A minibinder for a PadR-family surface of lysines and tyrosines

A surface that mixes charged and aromatic side chains poses a problem of placement. Charges need water or an opposite charge nearby, whereas rings and aliphatic groups can be covered, and a binder has to accommodate both within a few turns of helix. The site considered here set lysines beside tyrosines, with glycine-containing loops and small nonpolar patches close by. It belonged to a transcription regulator PadR N-terminal domain-containing protein from unclassified Candidatus Bathyarchaeota. All structures and all shifts in binding described here came from computation, and none from experiment.

Target sequence: MLLVKWELLEERIVARHVKTFLDIVVLAMLNGKPMYGYKLIAAIHKEFGVLLSPGSLYPLLHSLEDNTLIESRFNGGKIVYAVTLKGKKKFQNVFTAYKTAMRKMENFIKVHGEDSS

Starting minibinder, 92 residues: MEYEEIMRRFRERAAREGFSPEEEEALEAMAESLYDAIEENAGTLDLEDDDQVEALYEEAIEPYIGLEAATREVFRLAEEIFGYFLVEVLEQ

The two are predicted to dock like this:
């Protein structure tokens, strides 16, 4: 009898989406309010039940900052990340593209994956 | 991931990033303070509560604010290390 890897597929859908689109998720959270890096780990866990590795999150934060989509402030031993004006504009465009892609995926699955019930 | 494995990785990273001996010492001390803070409070704090986690971090690093060796770069690594400690508790 095989162990239950296949049966976990449903439970992993949210985690796969969050991890695949982590840039969108992070930008969305920082668009709401500036946050510390470790707080994003806790917030994503609370919102989605997904526990990110710092090794996945912090390189992304660095990349977003290098591209001036977010900025950081260092004050009193704390580093707070906030989305820039450029980042807000980029987020709007990426979110629109994301919605279109998800609509296309859902339509494809309906046409080809569902019974003709 | 255990404390010693986390710290082994970050010692190697600090060396690659050119930390001075004083910066390395500050990082070690801050990491130990952050670890102790989580260990002492894990059973009594809601580690998903923004205010409680922030207060814990601030208390643990307060002695290092203003030290010459505790640079922005040291605090960047210390925050990342804290993230690993936090993940260990949240997984339980």
């Amino acid at each position: 009898m095989l162990l239950v890897k296949w049966e976990l597929l449903e439970e992993r859908i949210v985690a796969r989406h969050v991890k695949t689109f982590l840039d969108i998720v992070v930008l969305a959270m920082l668009n709401g309010k500036p946050m510390y890096g470790y707080k994003l780990i806790a917030a994503i866990h609370k919102e989605f039940g997904v526990l990110l590795s710092p090794g996945s999150l912090y390189p992304l934060l660095h990349s977003l900052e290098d591209n001036t989509l977010i900025e950081s402030r260092f004050n009193g031993g704390k580093i707070v990340y906030a989305v820039t004006l450029k980042g807000k504009k980029k987020f709007q465009n990426v979110f629109t593209a994301y919605k279109t892609a998800m609509r296309k995926m859902e339509n494809f699955i309906k046409v080809h994956g569902e019974d003709s019930s | 991931m255990e404390y010693e494995e986390i710290m082994r990785r970050f010692r190697e990273r600090a060396a690659r990033e050119g930390f001075s001996p004083e910066e390395e010492e500050a990082l070690e001390a801050m990491a130990e303070s952050l670890y102790d803070a989580i260990e002492e409070n894990a059973g009594t704090l809601d580690l998903e509560d923004d205010d409680q986690v922030e207060a814990l971090y601030e208390e643990a690093i307060e002695p290092y604010i203003g030290l010459e060796a505790a640079t922005r770069e040291v605090f960047r690594l210390a925050e990342e290390i804290f993230g690993y400690f936090l993940v260990e508790v949240l997984e339980q």

The binder met the site mainly through its third and fourth helices. Helix 3 presented D50, E54 and E58 to target lysines, while helix 4 ran from target F74 and I79, past Y38 and P54, to L51. Each round applied one or more swaps to the best design so far, the incumbent.

Round 1 tried E58K, which ranked lower than the starting design. The glutamate on helix 3 had formed a salt bridge with target K78. Lysine still lay against that residue but brought like charges together, so an attraction had probably become a repulsion.

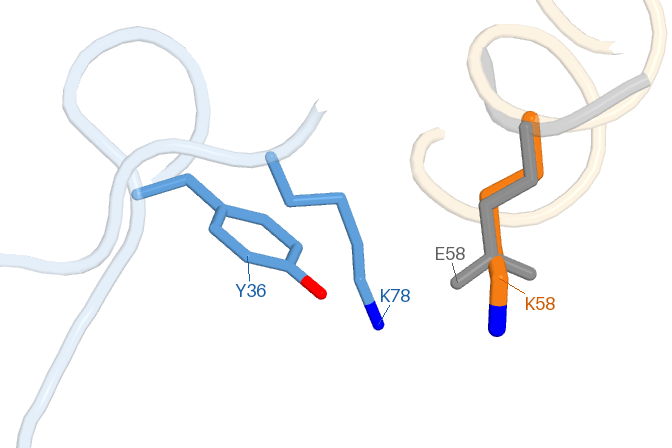
E58K beside target Y36 and K78, with the old side chain in gray, the new one in orange and target residues in blue. Dashes in these pictures mark polar contacts in a single prediction; only those that persist from model to model count as bonds in the text.

Round 2 tried E79M, which ranked higher and became the incumbent. In the middle of helix 4, glutamate had touched target Y38 and I79 and hydrogen-bonded to the backbone of the latter. Methionine gave up that bond but extended the packing to target Y36 and K78. A flexible, nonpolar chain plausibly suited these rings and hydrocarbon segments better than a carboxylate, although contacts also shifted elsewhere, including a new hydrogen bond from binder E80 to target H62.

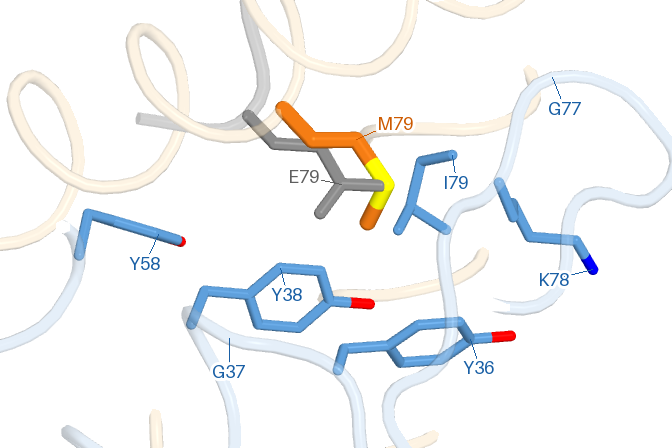
E79M among target Y36, Y38, K78 and I79.

In round 3, I65R/R72Y/F75L/L86I ranked far lower. In the incumbent, binder I65, R72 and F75 had covered the target's strand and loop from S72 to G77, and binder L86 had rested on target Y38. The variant could not be placed reliably on the target, leaving no new contacts from which to explain the loss.

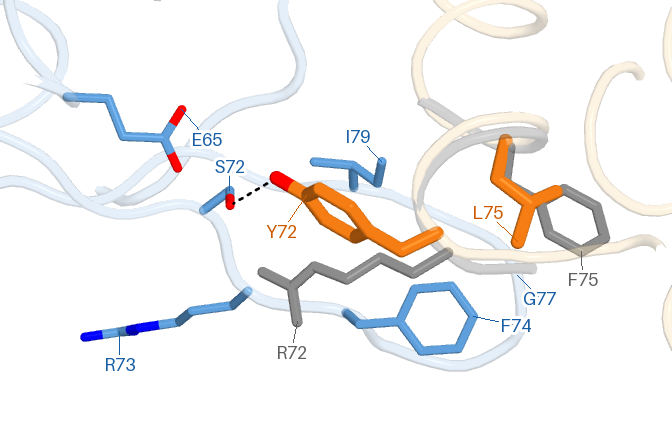
R72Y and F75L near target S72, F74 and G77.

V53Y/Y57N/I61Q/V87H ranked lower in round 4. The larger Y53 reached target K39 and A42, but N57 traded contacts with target G77 and K78 for contacts with Y38, and Q61 found no lasting partner. Histidine at binder position 87 lost the valine's contact with target I41, while binder E54 moved its salt bridge from target K78 to K39. A looser hold around that loop and poorer nonpolar packing may both have contributed.

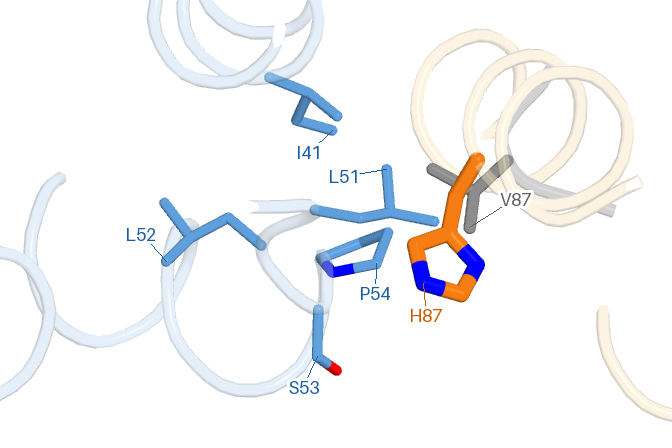
V87H beside target I41, L51 and P54.

Round 5 combined E58D/G83A, and the pair ranked higher and was carried forward. The shorter aspartate kept the salt bridge to target K78. Glycine at binder position 83 had only grazed target Y38 and P54, whereas alanine's methyl group settled against both and reached target Y58. Filling a small gap with a residue that also favors helices was a likely benefit, though neither swap was tested alone.

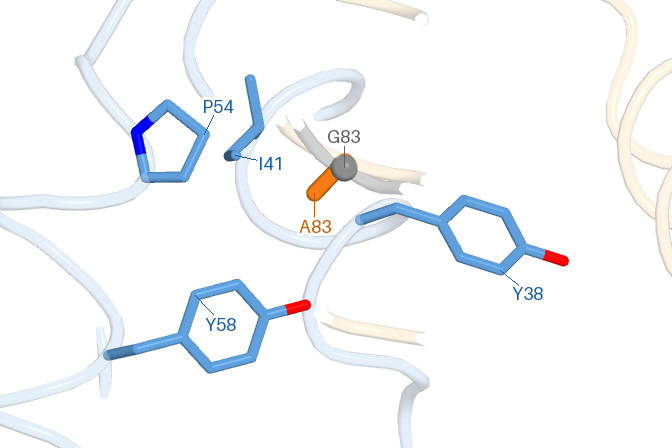
G83A among target Y38, P54 and Y58.

With Y57D/D58R/R76Y/F82V, round 6 ranked far lower. The new residues at binder positions 57 and 58 made no stable contact, forfeiting the hydrogen bond to the target's G77 backbone and the salt bridge to its K78. Binder Y76 still bonded to target S72 but could not replace arginine's ion pair with target E65, and V82 fell short of target Y38. The damage was probably spread over both helices.

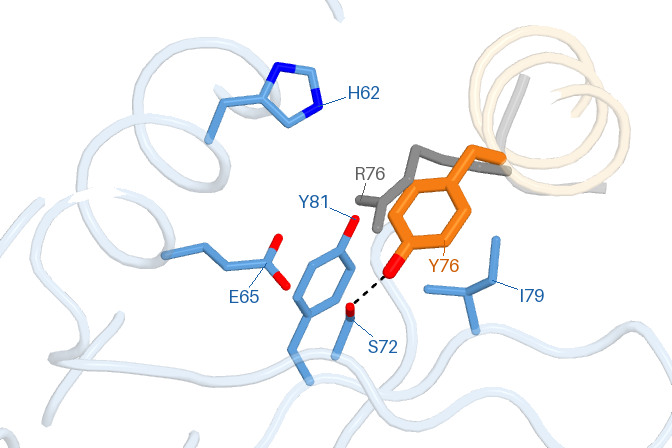
R76Y near target E65, S72 and I79.

Round 7 introduced I65T/R72Y/R76N/V87I and ranked lower. Binder Y72 kept contact with target S72 and F74, and I87 touched the same residues as valine had. The short, neutral N76, however, lost arginine's polar links to target E65 and S72, and T65 only brushed target G76. These losses offered a plausible explanation without singling out one swap.

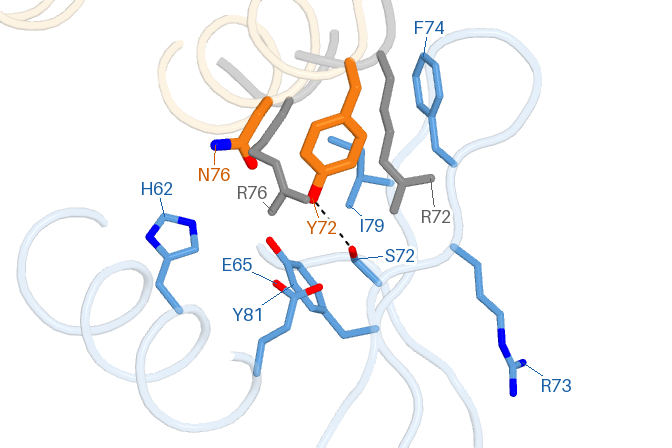
R72Y and R76N near target E65, S72, F74 and I79.

In round 8, R13H/E54F/M79Q/E80Q ranked below the incumbent. Binder positions 13 and 80 both lost hydrogen bonds to target H62. F54 lay against target Y36 and K78 but could offer neither the hydrogen bond nor the salt bridge of glutamate. Binder Q79 bonded to the backbone of target I79 while surrendering methionine's packing on target Y36, Y38 and K78, roughly reversing the exchange made in round 2.

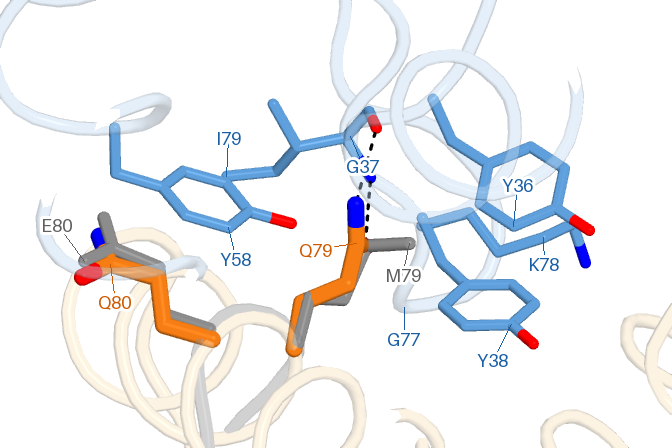
M79Q and E80Q near target Y36, Y38, Y58 and I79.

R72Y/E80V/F82I/V87L followed in round 9 and ranked far lower. The binder shifted on the target. Its V80 now touched target I41 instead of Y58 and H62, and its L87 left the target's I41, L51 and P54 patch for H45. Binder Y72 and I82 retained their main partners, but A83 lost target P54 and Y58. Helix 4 seemed to have been unseated, with no single swap identifiable as the cause.

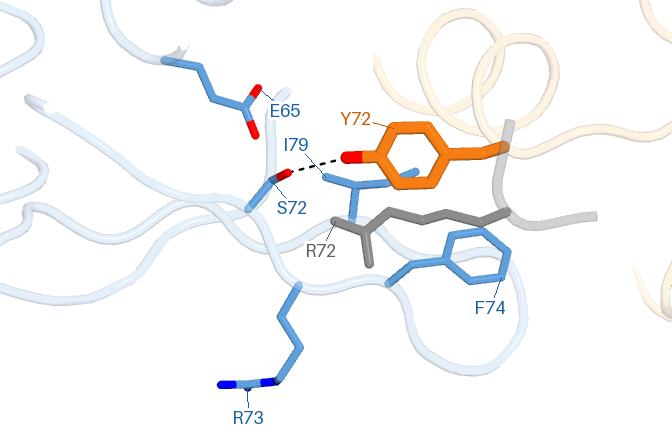
R72Y beside target S72, F74 and I79.

Round 10 made the swaps E48D/M79E/Y84L/V87R, which ranked far lower. Glutamate at binder position 79 kept only target Y38 from methionine's contacts, and L84 lacked the hydroxyl for bonding to the target's G55 backbone. R87 reached the backbone of target L52 but left I41 and put a charge beside a nonpolar patch. That new hydrogen bond, and another from binder D48 to target H45, apparently did not compensate.

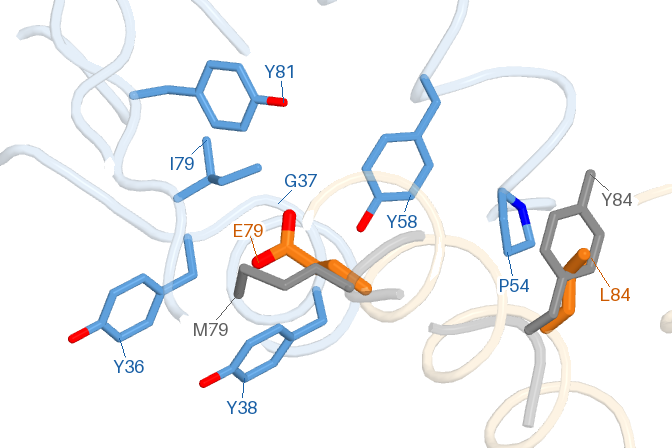
M79E and Y84L near target Y36, Y38, P54 and I79.

In round 11, E23Q/I38V/R72E/E91R ranked higher and became the incumbent. Binder positions 23 and 38, on helix 2, had no persistent contact with the target before or after. E72 stayed against target F74 but lost arginine's hydrogen bonds to target S72, while R91 lay more fully on target L51 than glutamate had. Elsewhere, binder E48 gained a salt bridge to target K46, and binder R76 lost its bridge to target E65. These mixed changes did not clearly explain the gain.

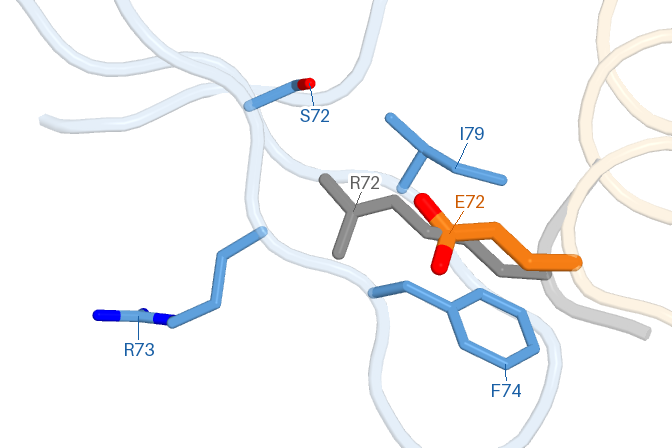
R72E beside target S72 and F74.

E54L/M79L/F82L/V87E ranked far lower in round 12. Leucine at binder position 54 preserved packing but removed the polar bonds to target Y36 and K78. The branched L79 missed target Y36 and Y38, which methionine had reached, and binder positions 82 and 83 also lost hold of that Y38 ring. E87 brought a carboxylate to target L51 and P54 and no longer touched I41. Uncovering the tyrosine and charging the nonpolar patch were both likely costs.

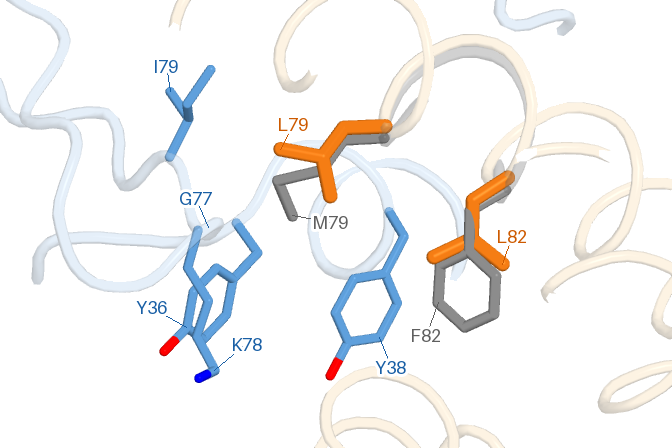
M79L and F82L near target Y36, Y38, K78 and I79.

Round 13 paired Y84I/R91Y, and the result ranked lower. Tyrosine at binder position 91 rested on target L51 as arginine had. I84 still touched target P54 but could not hydrogen-bond to the adjacent G55 backbone. This was the more evident local loss, although the salt bridge from binder E48 to target K46 also disappeared.

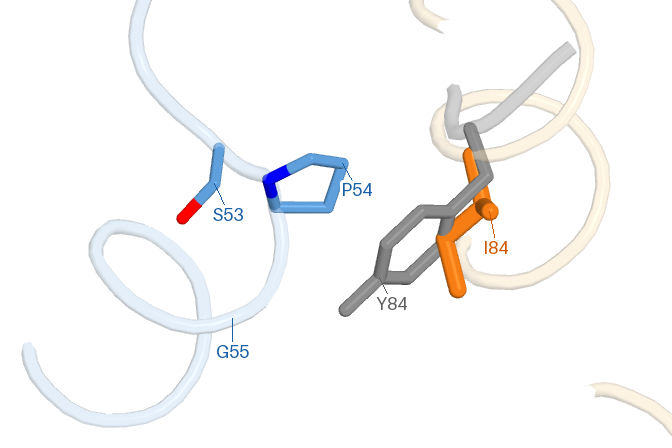
Y84I beside target S53, P54 and G55.

In round 14, D58E/E72R ranked about level with the incumbent, which was retained. Either acid at binder position 58 paired with target K78. Arginine recovered the hydrogen bonds to target S72, and binder R76 regained target E65, with no net benefit. Since both swaps restored starting residues, the result suggested that the gains of rounds 5 and 11 owed more to their other swaps, unless the two reversions offset each other.

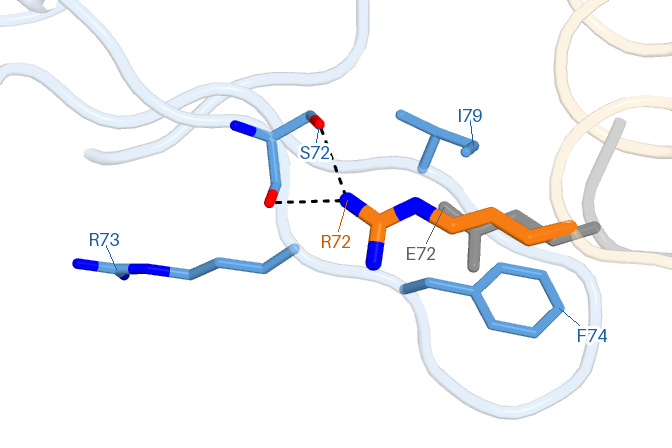
E72R beside target S72 and F74.

D58S/M79Q ranked lower in round 15. Serine replaced the salt bridge to target K78 with a hydrogen bond. Glutamine touched target Y38 and bonded to the target's I79 backbone, but lost Y36 and K78. As in round 8, the backbone bond appeared a poor substitute for methionine's broader packing, though the missing charge on helix 3 may have shared the blame.

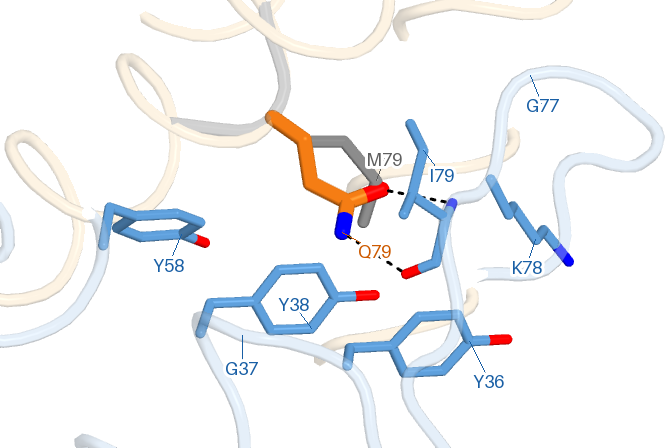
M79Q among target Y36, Y38, K78 and I79.

Round 16 applied M79L/A83V/Y84E/L90Q and ranked far lower. Leucine at binder position 79 again failed to reach target Y36 and Y38. E84 lost the bond to target G55, Q90 lost target H45, and binder E54 came away from target Y36. V83 kept alanine's partners and added target Y58, so the contacts gave no direct sign that valine was too large.

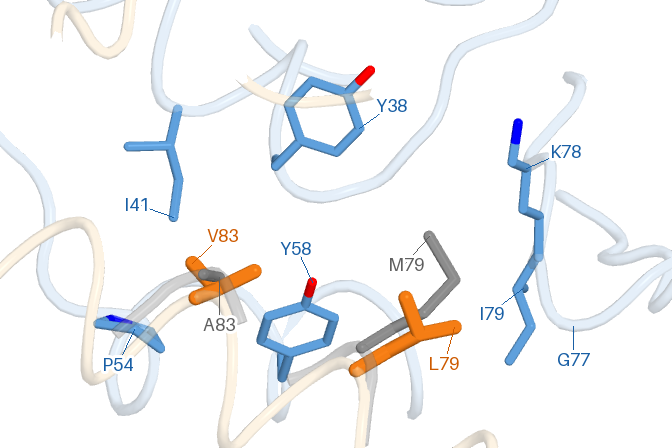
M79L and A83V near target Y38, P54, Y58 and I79.

Round 17 tested Y84N alone, and it ranked lower. Asparagine stayed against target P54 but, though able to form hydrogen bonds, made none to the G55 backbone beside it. Other contacts shifted too, and binder E48 lost its bridge to target K46. Taken with the leucine, isoleucine and glutamate variants, this suggested that the position needed tyrosine's combination of a broad ring and a far-reaching donor.

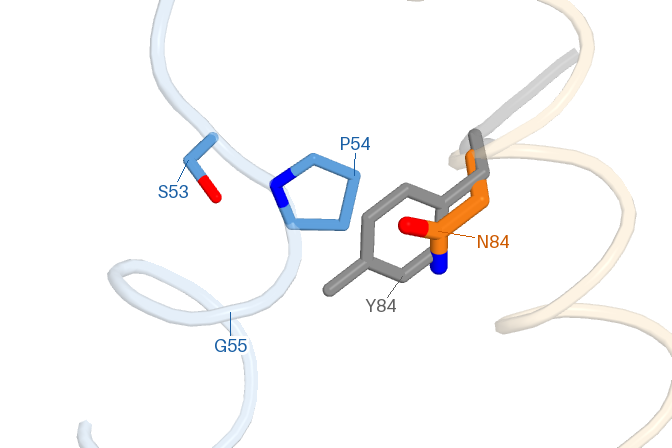
Y84N beside target S53, P54 and G55.

In round 18, E24R/D58E/E72R/M79Q ranked lower. Binder position 24 had no settled contact in either form, and the swaps at 58 and 72 had together been neutral in round 14. Suspicion therefore fell on Q79, which again bonded to the target's I79 backbone while losing its Y36, Y38 and K78. An indirect effect of the charge reversal at binder position 24 could not be excluded.

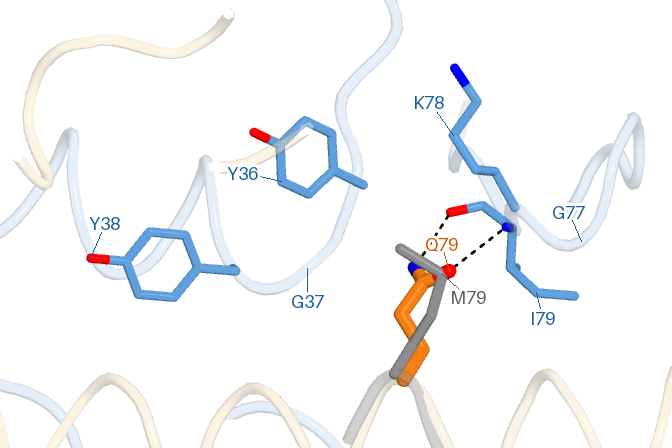
M79Q near target Y36, Y38, K78 and I79.

The best design overall was the incumbent from round 11, carrying E23Q/I38V/E58D/R72E/E79M/G83A/E91R. It ranked far higher than the starting design, and its interface was predicted with confidence.

Final sequence: MEYEEIMRRFRERAAREGFSPEQEEALEAMAESLYDAVEENAGTLDLEDDDQVEALYDEAIEPYIGLEAATEEVFRLAMEIFAYFLVEVLRQ

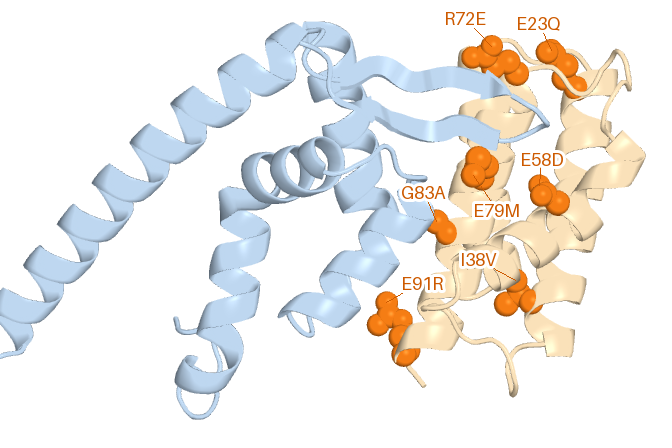
The whole final complex, with the target in pale blue, the binder in pale orange and side chains that differ from the start as orange spheres.

The predictions favored a binder with a largely nonpolar face on helix 4 and acids on helix 3. The clearest preferences were methionine at binder position 79, spanning target Y36, Y38, K78 and I79, and tyrosine at 84, lying on target P54 and bonding to the G55 backbone. Binder position 58 favored an acid opposite target K78, with aspartate and glutamate both serving. Combined swaps gave less direct support for alanine at 83, phenylalanine at 82 against target Y38, and valine at 87 on the target's I41, L51 and P54 patch. The same held for binder E54 and Y57 near target Y36, G77 and K78, and for binder R76 by target S72, whereas binder position 72 accepted either arginine or glutamate.

The predictions disfavored a positive charge facing target K78, polar residues or leucine at binder position 79, and every replacement tried for Y84. Designs with a charge at 87 or a smaller side chain at 82 also ranked far lower, though always alongside other swaps. Around the target's Y36 and Y38, broad nonpolar packing appeared to count for more than an added backbone hydrogen bond.